An exposed β-strand poses a double problem of recognition: its backbone offers hydrogen bonds in a fixed geometry, while the side chains around it mix oily surface with charge. The site considered here, on a lipoyl-binding domain-containing protein from an Anaerolineae bacterium, combines such a strand with neighboring loops. All structures and outcomes below are computed predictions, plausible but untested by experiment.

The target sequence is: MAELKSVRLVNLHPRMDDSVLIDWLKQEGDLVRCGESLYIVETRKGVFEVPSEFDGRIARLLVGRGASVVPGQELALIELVA

The starting binder, a nanobody, is: QVQLVESGGGLVQAGGSLRLSCAVSGRTSSVKAVGWFRQAPGKEREFVAGIALETGIKYVADSAKGRFTISRDNAKNSVYLQMDSLKPEDTALYYCAATDKDELWIFEDVTYKFYWGQGTQVTVSS

Computed backbone of the complex, before any changes:
Amino acid sequence: MAELKSVRLVNLHPRMDDSVLIDWLKQEGDLVRCGESLYIVETRKGVFEVPSEFDGRIARLLVGRGASVVPGQELALIELVA
Amino acid sequence: QVQLVESGGGLVQAGGSLRLSCAVSGRTSSVKAVGWFRQAPGKEREFVAGIALETGIKYVADSAKGRFTISRDNAKNSVYLQMDSLKPEDTALYYCAATDKDELWIFEDVTYKFYWGQGTQVTVSS
């Protein structure tokens, strides 16, 4: 079984409240490389585009476009590939 | 101690694309983020997009959403701005700026002092 990793909303700045997942830049089944942009989030400080920390396949997107999200929340599962 | 040199500007027709480059040299280890700015004739300099060099996290101004993409190549100490679907109102002198802060929103602080490049001209004809 390939290892699954959680993609969690990174802490982009102090007191990061009222964040919204604006968009996913990959779909379930897509391959993603470490450093490749994965999601867009809007915080009270502005709009951030966040890269993947992993090389893998998007196994599941747990949060939809427009959802309210908080730092540390699990957003997606990535199946690591060798 | 930090030098920035922009390149890649030029004349392009509306709807076209350009890729700007910002080469960072000197004490590059002190640079944590690089941003792109532009200044049209008779207007104030405005922020376009920034990137954290360690993490690759990007911070994008509303005016640049959907058309401009910032990226970096740490091996070459370079940051890029890919500009697509260019419009005549994108005509400006484009500058890159560097900071030792990892707070990307600092690029929208008009009082902050960055290290600046000399700029590269982008002219979009209709």
């Amino acid at each position: 079984m390939a290892e699954l990793k959680s993609v969690r909303l990174v802490n982009l700045h102090p007191r990061m409240d009222d964040s919204v997942l604006i968009d996913w830049l990959k779909q379930e089944g897509d391959l993603v490389r470490c450093g490749e942009s994965l999601y867009i989030v809007e915080t009270r400080k502005g709009v951030f585009e966040v890269p993947s920390e992993f090389d893998g396949r998007i196994a599941r997107l747990l949060v939809g476009r427009g959802a309210s999200v908080v730092p540390g929340q699990e957003l997606a599962l990535i199946e690591l590939v060798a | 101690q930090v030098q920035l040199v922009e390149s890649g500007g030029g004349l392009v027709q509306a709807g076209g694309s350009l890729r700007l480059s910002c080469a960072v040299s000197g004490r590059t280890s002190s640079v944590k983020a690089v941003g792109w700015f532009r200044q049209a004739p008779g207007k104030e300099r405005e922020f376009v997009a920034g990137i954290a060099l360690e993490t690759g996290i990007k911070y994008v101004a509303d005016s640049a959403k959907g058309r401009f993409t910032i990226s970096r190549d740490n091996a070459k100490n370079s940051v890029y701005l890919q500009m697509d679907s260019l419009k005549p109102e994108d005509t400006a002198l484009y500058y890159c700026a560097a900071t030792d802060k990892d707070e990307l929103w600092i690029f929208e602080d008009v009082t902050y002092k960055f290290y600046w490049g000399q700029g590269t001209q982008v002219t979009v004809s209709s």

Numbering runs sequentially along each chain, without an antibody scheme. Binder residues K58 and V60 pair with the backbone of target E49 and V47. Binder positions 55–59 lie in CDR2 and 104–113 in CDR3. The starting sequence is the first working design.

The first variant combines I57→L and K58→N. I57 rests on target L12 and F48, while K58 hydrogen-bonds to target S37 and forms a salt bridge with E49. Introduced into this binder, the pair is a large predicted setback for binding. No reliable pose emerges, perhaps because asparagine cannot supply the charge that E49 attracts.

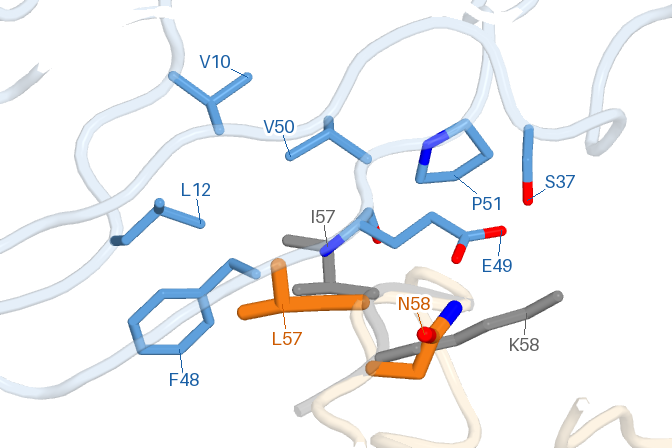
I57→L and K58→N laid onto the earlier pose near target L12, F48 and E49, with old side chains gray, new ones orange and target residues blue. In every panel, a dashed line is a polar contact in that particular model; the discussion ignores those that don't recur across predictions.

G56→L replaces a glycine that grazes target E49 and P51, and W105→R removes an indole lying against target H13 and K45. As a result, much predicted affinity is lost. The binder's placement becomes uncertain; arginine may be unwelcome beside the positive K45.

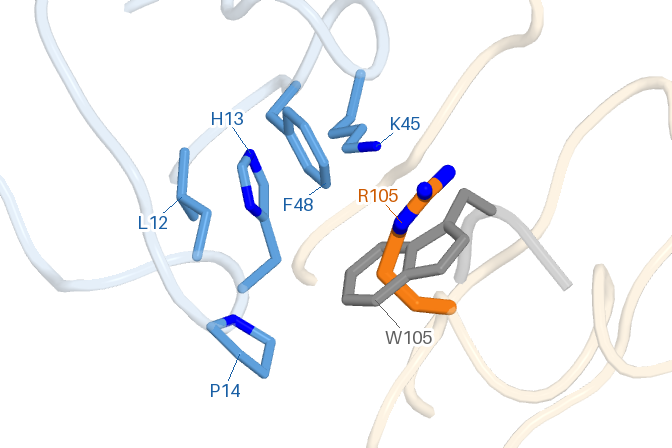
W105→R beside target H13, P14 and K45.

I57→V shortens the contact with target L12 and F48. Its partner, Y59→D, replaces a tyrosine that covers target K45, G46 and F48 and hydrogen-bonds to the K45 backbone. Computed scoring places this variant far below the working design. It has no dependable pose, and both swaps plausibly take nonpolar cover away from F48.

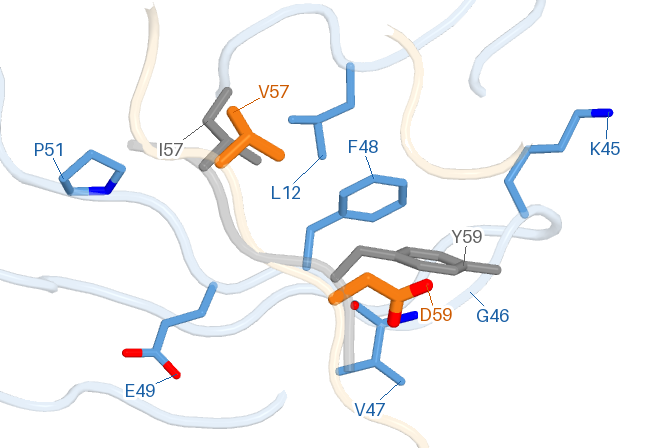
I57→V and Y59→D laid onto the earlier pose near target L12, K45 and F48.

I57→E and L104→F change two residues that lean on target F48, the first also reaching L12. In terms of binding, they are expected to make the binder far inferior to the working design. The model cannot place it with confidence. Burying a carboxylate against this oily patch is a likely cost, although the larger ring may contribute.

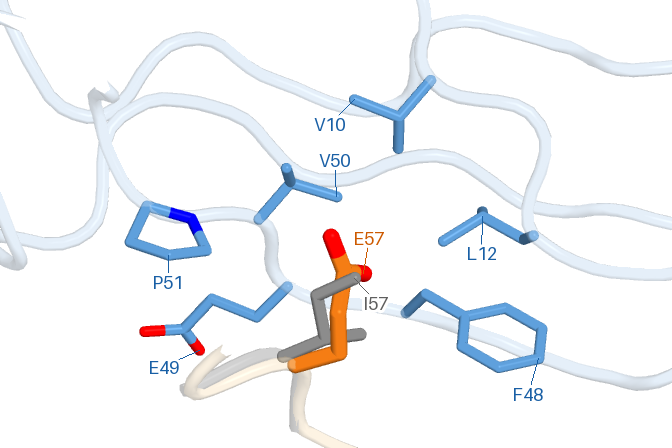
I57→E laid onto the earlier pose near target L12 and F48.

Consider W105→F, which shrinks the ring against target H13 and K45, with K113→Y, at a position lacking steady contact. Relative to the working design, predicted affinity is sharply lowered. No trustworthy contacts remain to explain why.

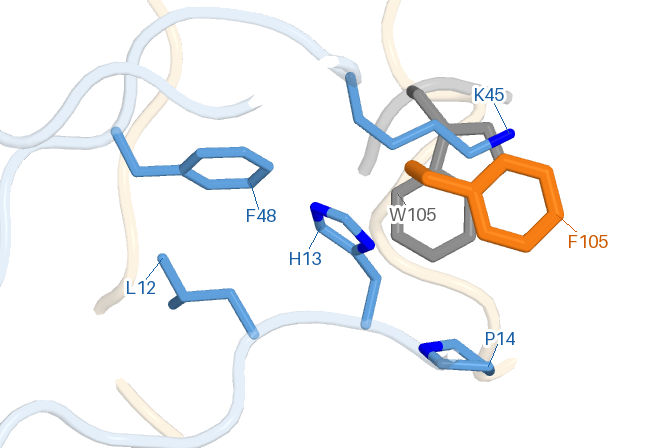
W105→F laid onto the earlier pose near target H13 and K45.

T55→L alters a residue that skims target P51, and Y59→K removes the ring spanning target K45, G46 and F48. Modelled binding strength seems lower than for the working design. L55 still only skims P51, while K59 retains F48 alone. The hydrogen bond to K45 disappears, as does the pairing of binder V60 with target V47, suggesting that the ring helps seat the adjoining backbone.

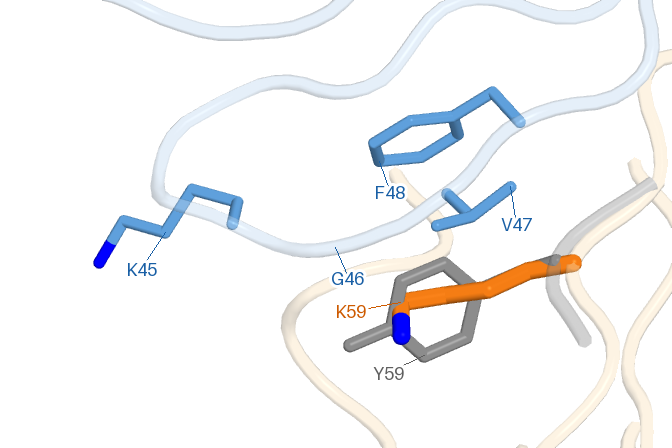
Y59→K beside target K45, G46, V47 and F48.

K58→Y replaces the partner of target S37 and E49, while L104→I reshapes a contact with target F48. In this binder, the swaps are a severe setback for predicted binding. The pose is unresolved, and loss of the salt bridge is one reasonable suspect.

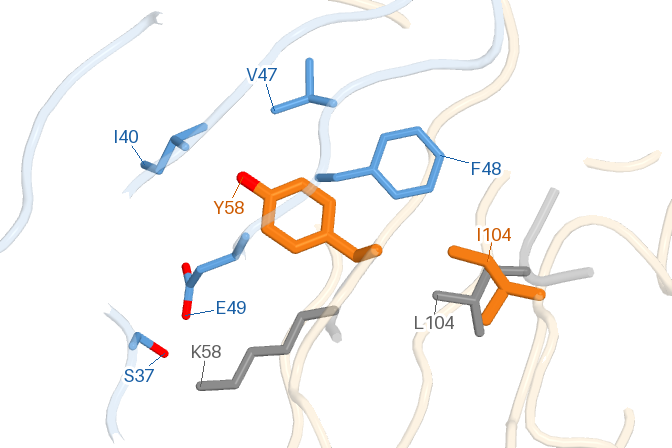
K58→Y and L104→I beside target S37, F48 and E49.

G56→W adds bulk where glycine brushes target E49 and P51, and I57→R adds charge where isoleucine meets L12 and F48. As a result, computed affinity falls steeply. The complex has no settled geometry, possibly because the indole crowds the strand or arginine suits the nonpolar patch poorly.

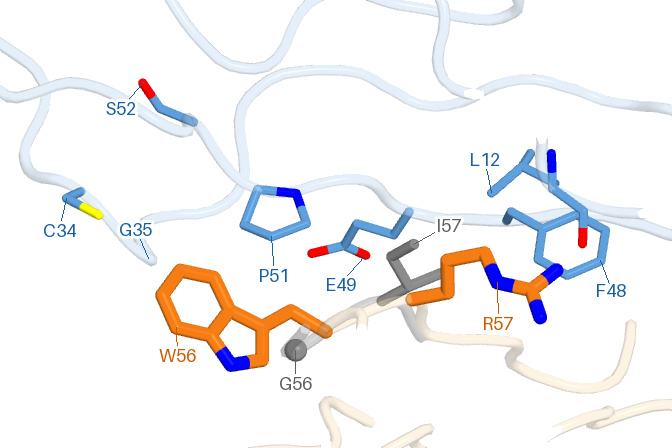
G56→W and I57→R laid onto the earlier pose near target L12, F48 and P51.

W105→E exchanges the ring on target H13 and K45 for an acid, and I106→V trims a residue with no lasting contact. Scoring in the model puts the pair far beneath the working design. No clear pose results. An opposite charge near K45 may be a poor substitute for nonpolar packing.

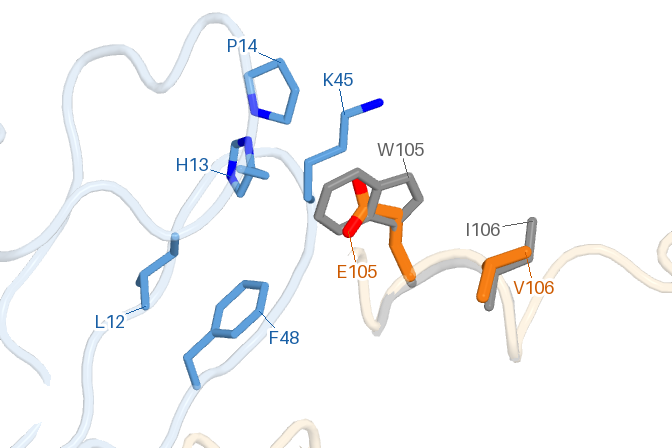
W105→E and I106→V with target H13, P14 and K45.

G56→P stiffens the backbone at its faint contact with target E49 and P51, while Y59→R replaces the ring over K45, G46 and F48. For binding, the prediction makes this variant much inferior to the working design. Its position is undetermined. Proline could distort CDR2, and arginine could repel target K45.

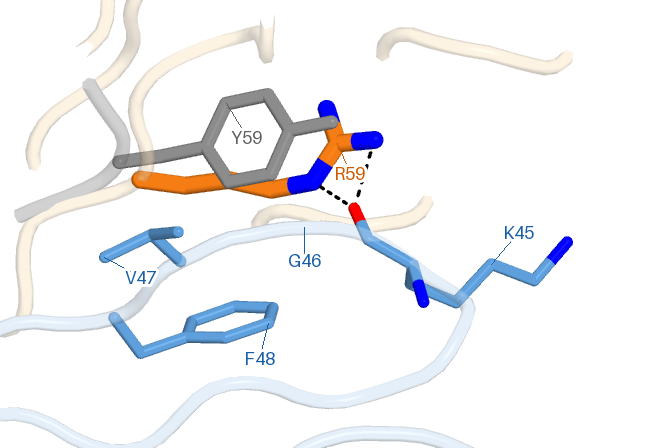
Y59→R beside target K45, G46 and F48.

Consider next G56→Q, at the fringe of target E49 and P51, with I57→V, at the contact with L12 and F48. Expected affinity is greatly lowered relative to the working design. Again no pose is secure. Both variants containing V57 fare badly, so valine may be too short, though neither tests it alone.

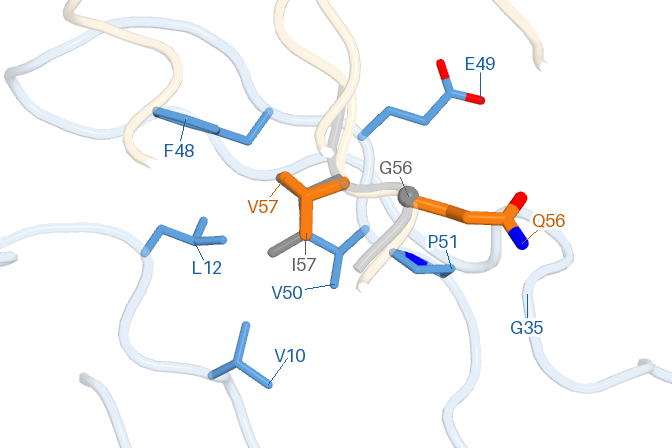
G56→Q and I57→V beside target L12, F48, E49 and P51.

I57→L moves the branch of the side chain on target L12 and F48, and Y59→W enlarges the ring on K45, G46 and F48. Predicted binding strength seems higher than for the working design, and both swaps are carried forward. L57 now meets target L12, V50 and P51. W59 packs against K45 and F48 and keeps the hydrogen bond to the K45 backbone.

The rest of the interface shifts too. Binder K65 gains a salt bridge to target E42 and binder E108 settles against target K45, although binder D62 approaches the like-charged E42. Binder L104 leaves target F48, and binder W105 leaves target K45. The new packing and ion pairing probably outweigh these costs, but the credit cannot be divided between the swaps.

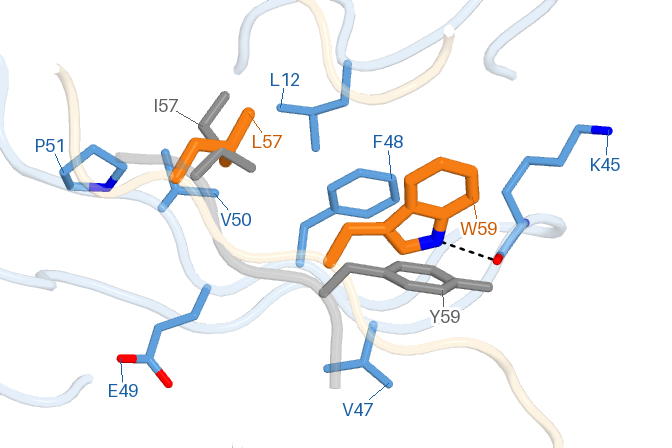
I57→L and Y59→W beside target L12, K45, F48, V50 and P51.

K58→R changes the cation paired with target E49, and W59→F removes the hydrogen-bond donor from the ring on K45 and F48. Introduced into the new working design, they are a major setback for modelled binding. R58 keeps the backbone pairing and hydrogen-bonds to target S37 but loses the salt bridge. F59 covers K45, G46 and F48 without a hydrogen bond, and a salt bridge from binder E108 to target K45 also breaks. Even conservative swaps can apparently upset the polar geometry.

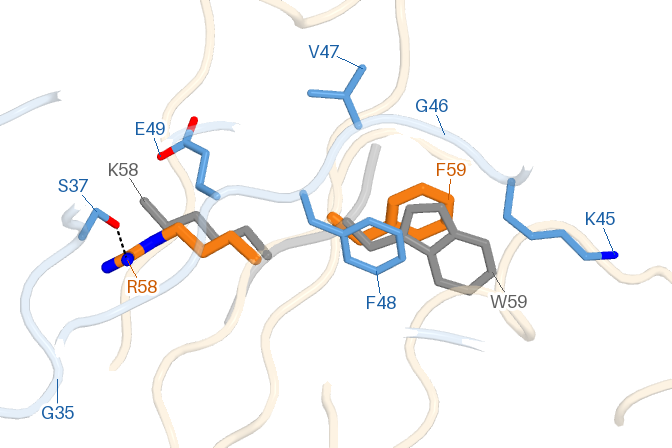
K58→R and W59→F beside target S37, K45, F48 and E49.

G56→A adds a methyl group at a slight contact with target G35, E49 and P51, while L57→R replaces the leucine on L12, V50 and P51. As a result, a great deal of expected affinity is lost. No convincing pose appears, as with the earlier R57 variant, which is consistent with a patch that disfavors charge.

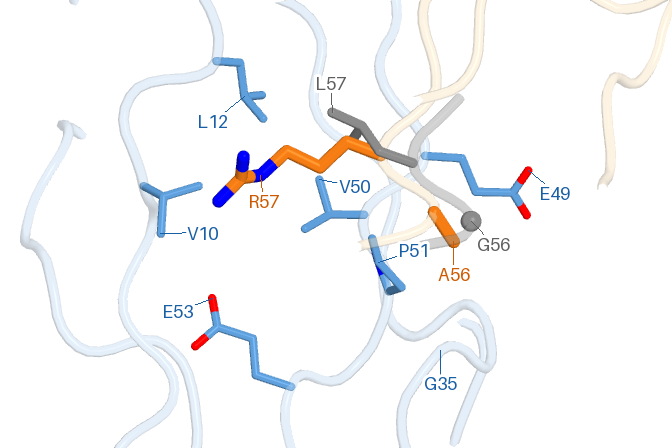
G56→A and L57→R beside target L12, G35, V50 and P51.

K58→H replaces the lysine bridging to target E49, and W59→Y restores the original ring at K45 and F48. Computed scoring ranks the variant far below the working design. Its pose is unreliable. Since tyrosine supports a defined interface in the starting design, the mostly neutral histidine is the likelier cause.

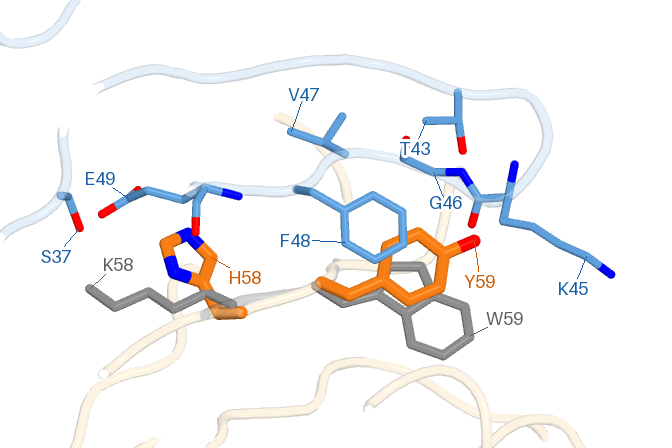
K58→H and W59→Y laid onto the earlier pose near target K45, F48 and E49.

L57→I reverts the residue on target L12, V50 and P51, and E108→L removes the acid that packs and pairs with target K45. In terms of predicted binding, the result is inferior to the working design. I57 reaches only L12, and L108 touches K45 without a salt bridge. Either loss could account for the decline.

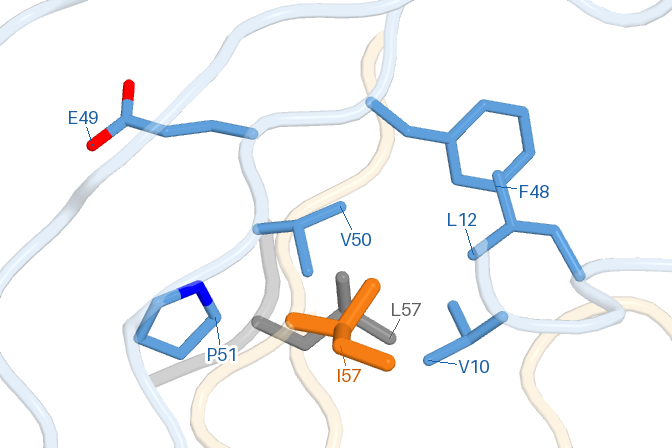
L57→I beside target L12, V50 and P51.

Consider G56→S, where glycine lightly meets target G35, E49 and P51, with W105→L, where the indole now lies on H13 and P14. Relative to the working design, predicted affinity is raised, and both swaps are kept. S56 makes the same faint contacts, while L105 rests on H13 and K45. Leucine may fit better between these loops, but the contacts do not establish which swap helps.

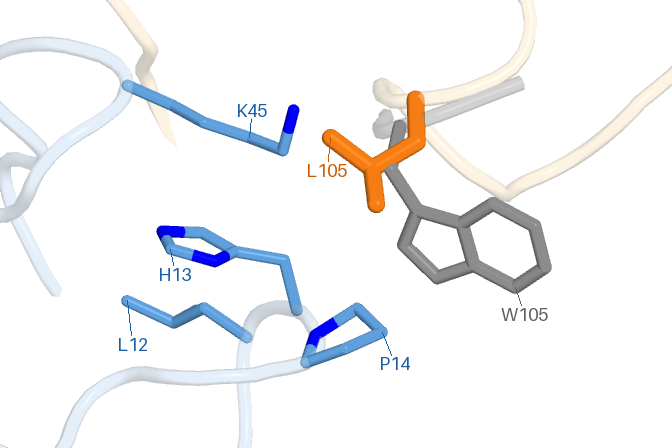
W105→L beside target H13, P14 and K45.

The best design overall carries G56→S, I57→L, Y59→W and W105→L. Its interface is modelled with confidence, and its predicted binding is far better than that of the start.

Its sequence is: QVQLVESGGGLVQAGGSLRLSCAVSGRTSSVKAVGWFRQAPGKEREFVAGIALETSLKWVADSAKGRFTISRDNAKNSVYLQMDSLKPEDTALYYCAATDKDELLIFEDVTYKFYWGQGTQVTVSS

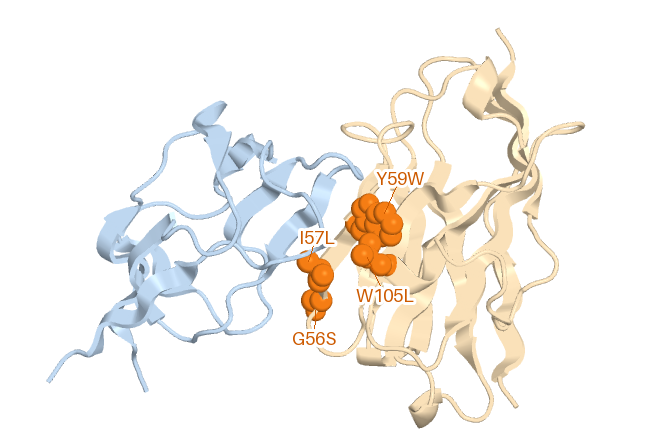
The whole final complex, with the target pale blue, the binder pale orange and side chains that differ from the start as orange spheres.

The predictions favor a binder that pairs its backbone at 58 and 60 with target E49 and V47, supported by three closely fitted side chains. Leucine at 57 spans target L12, V50 and P51, lysine at 58 answers the charge of E49, and a hydrogen-bonding aromatic at 59, tryptophan in the best design, covers K45 and F48. Around this core, binder K65 and E108 complement target E42 and K45, leucine at 105 meets H13 and K45, and a small serine is accommodated at 56.

The predictions disfavor charge or a shortened side chain at 57, replacement of K58 even by arginine, and charged residues at 59 or 105. Variants with bulk or proline at 56 also fare poorly. Because every swap is tested with a partner, each of these preferences remains an inference from combinations.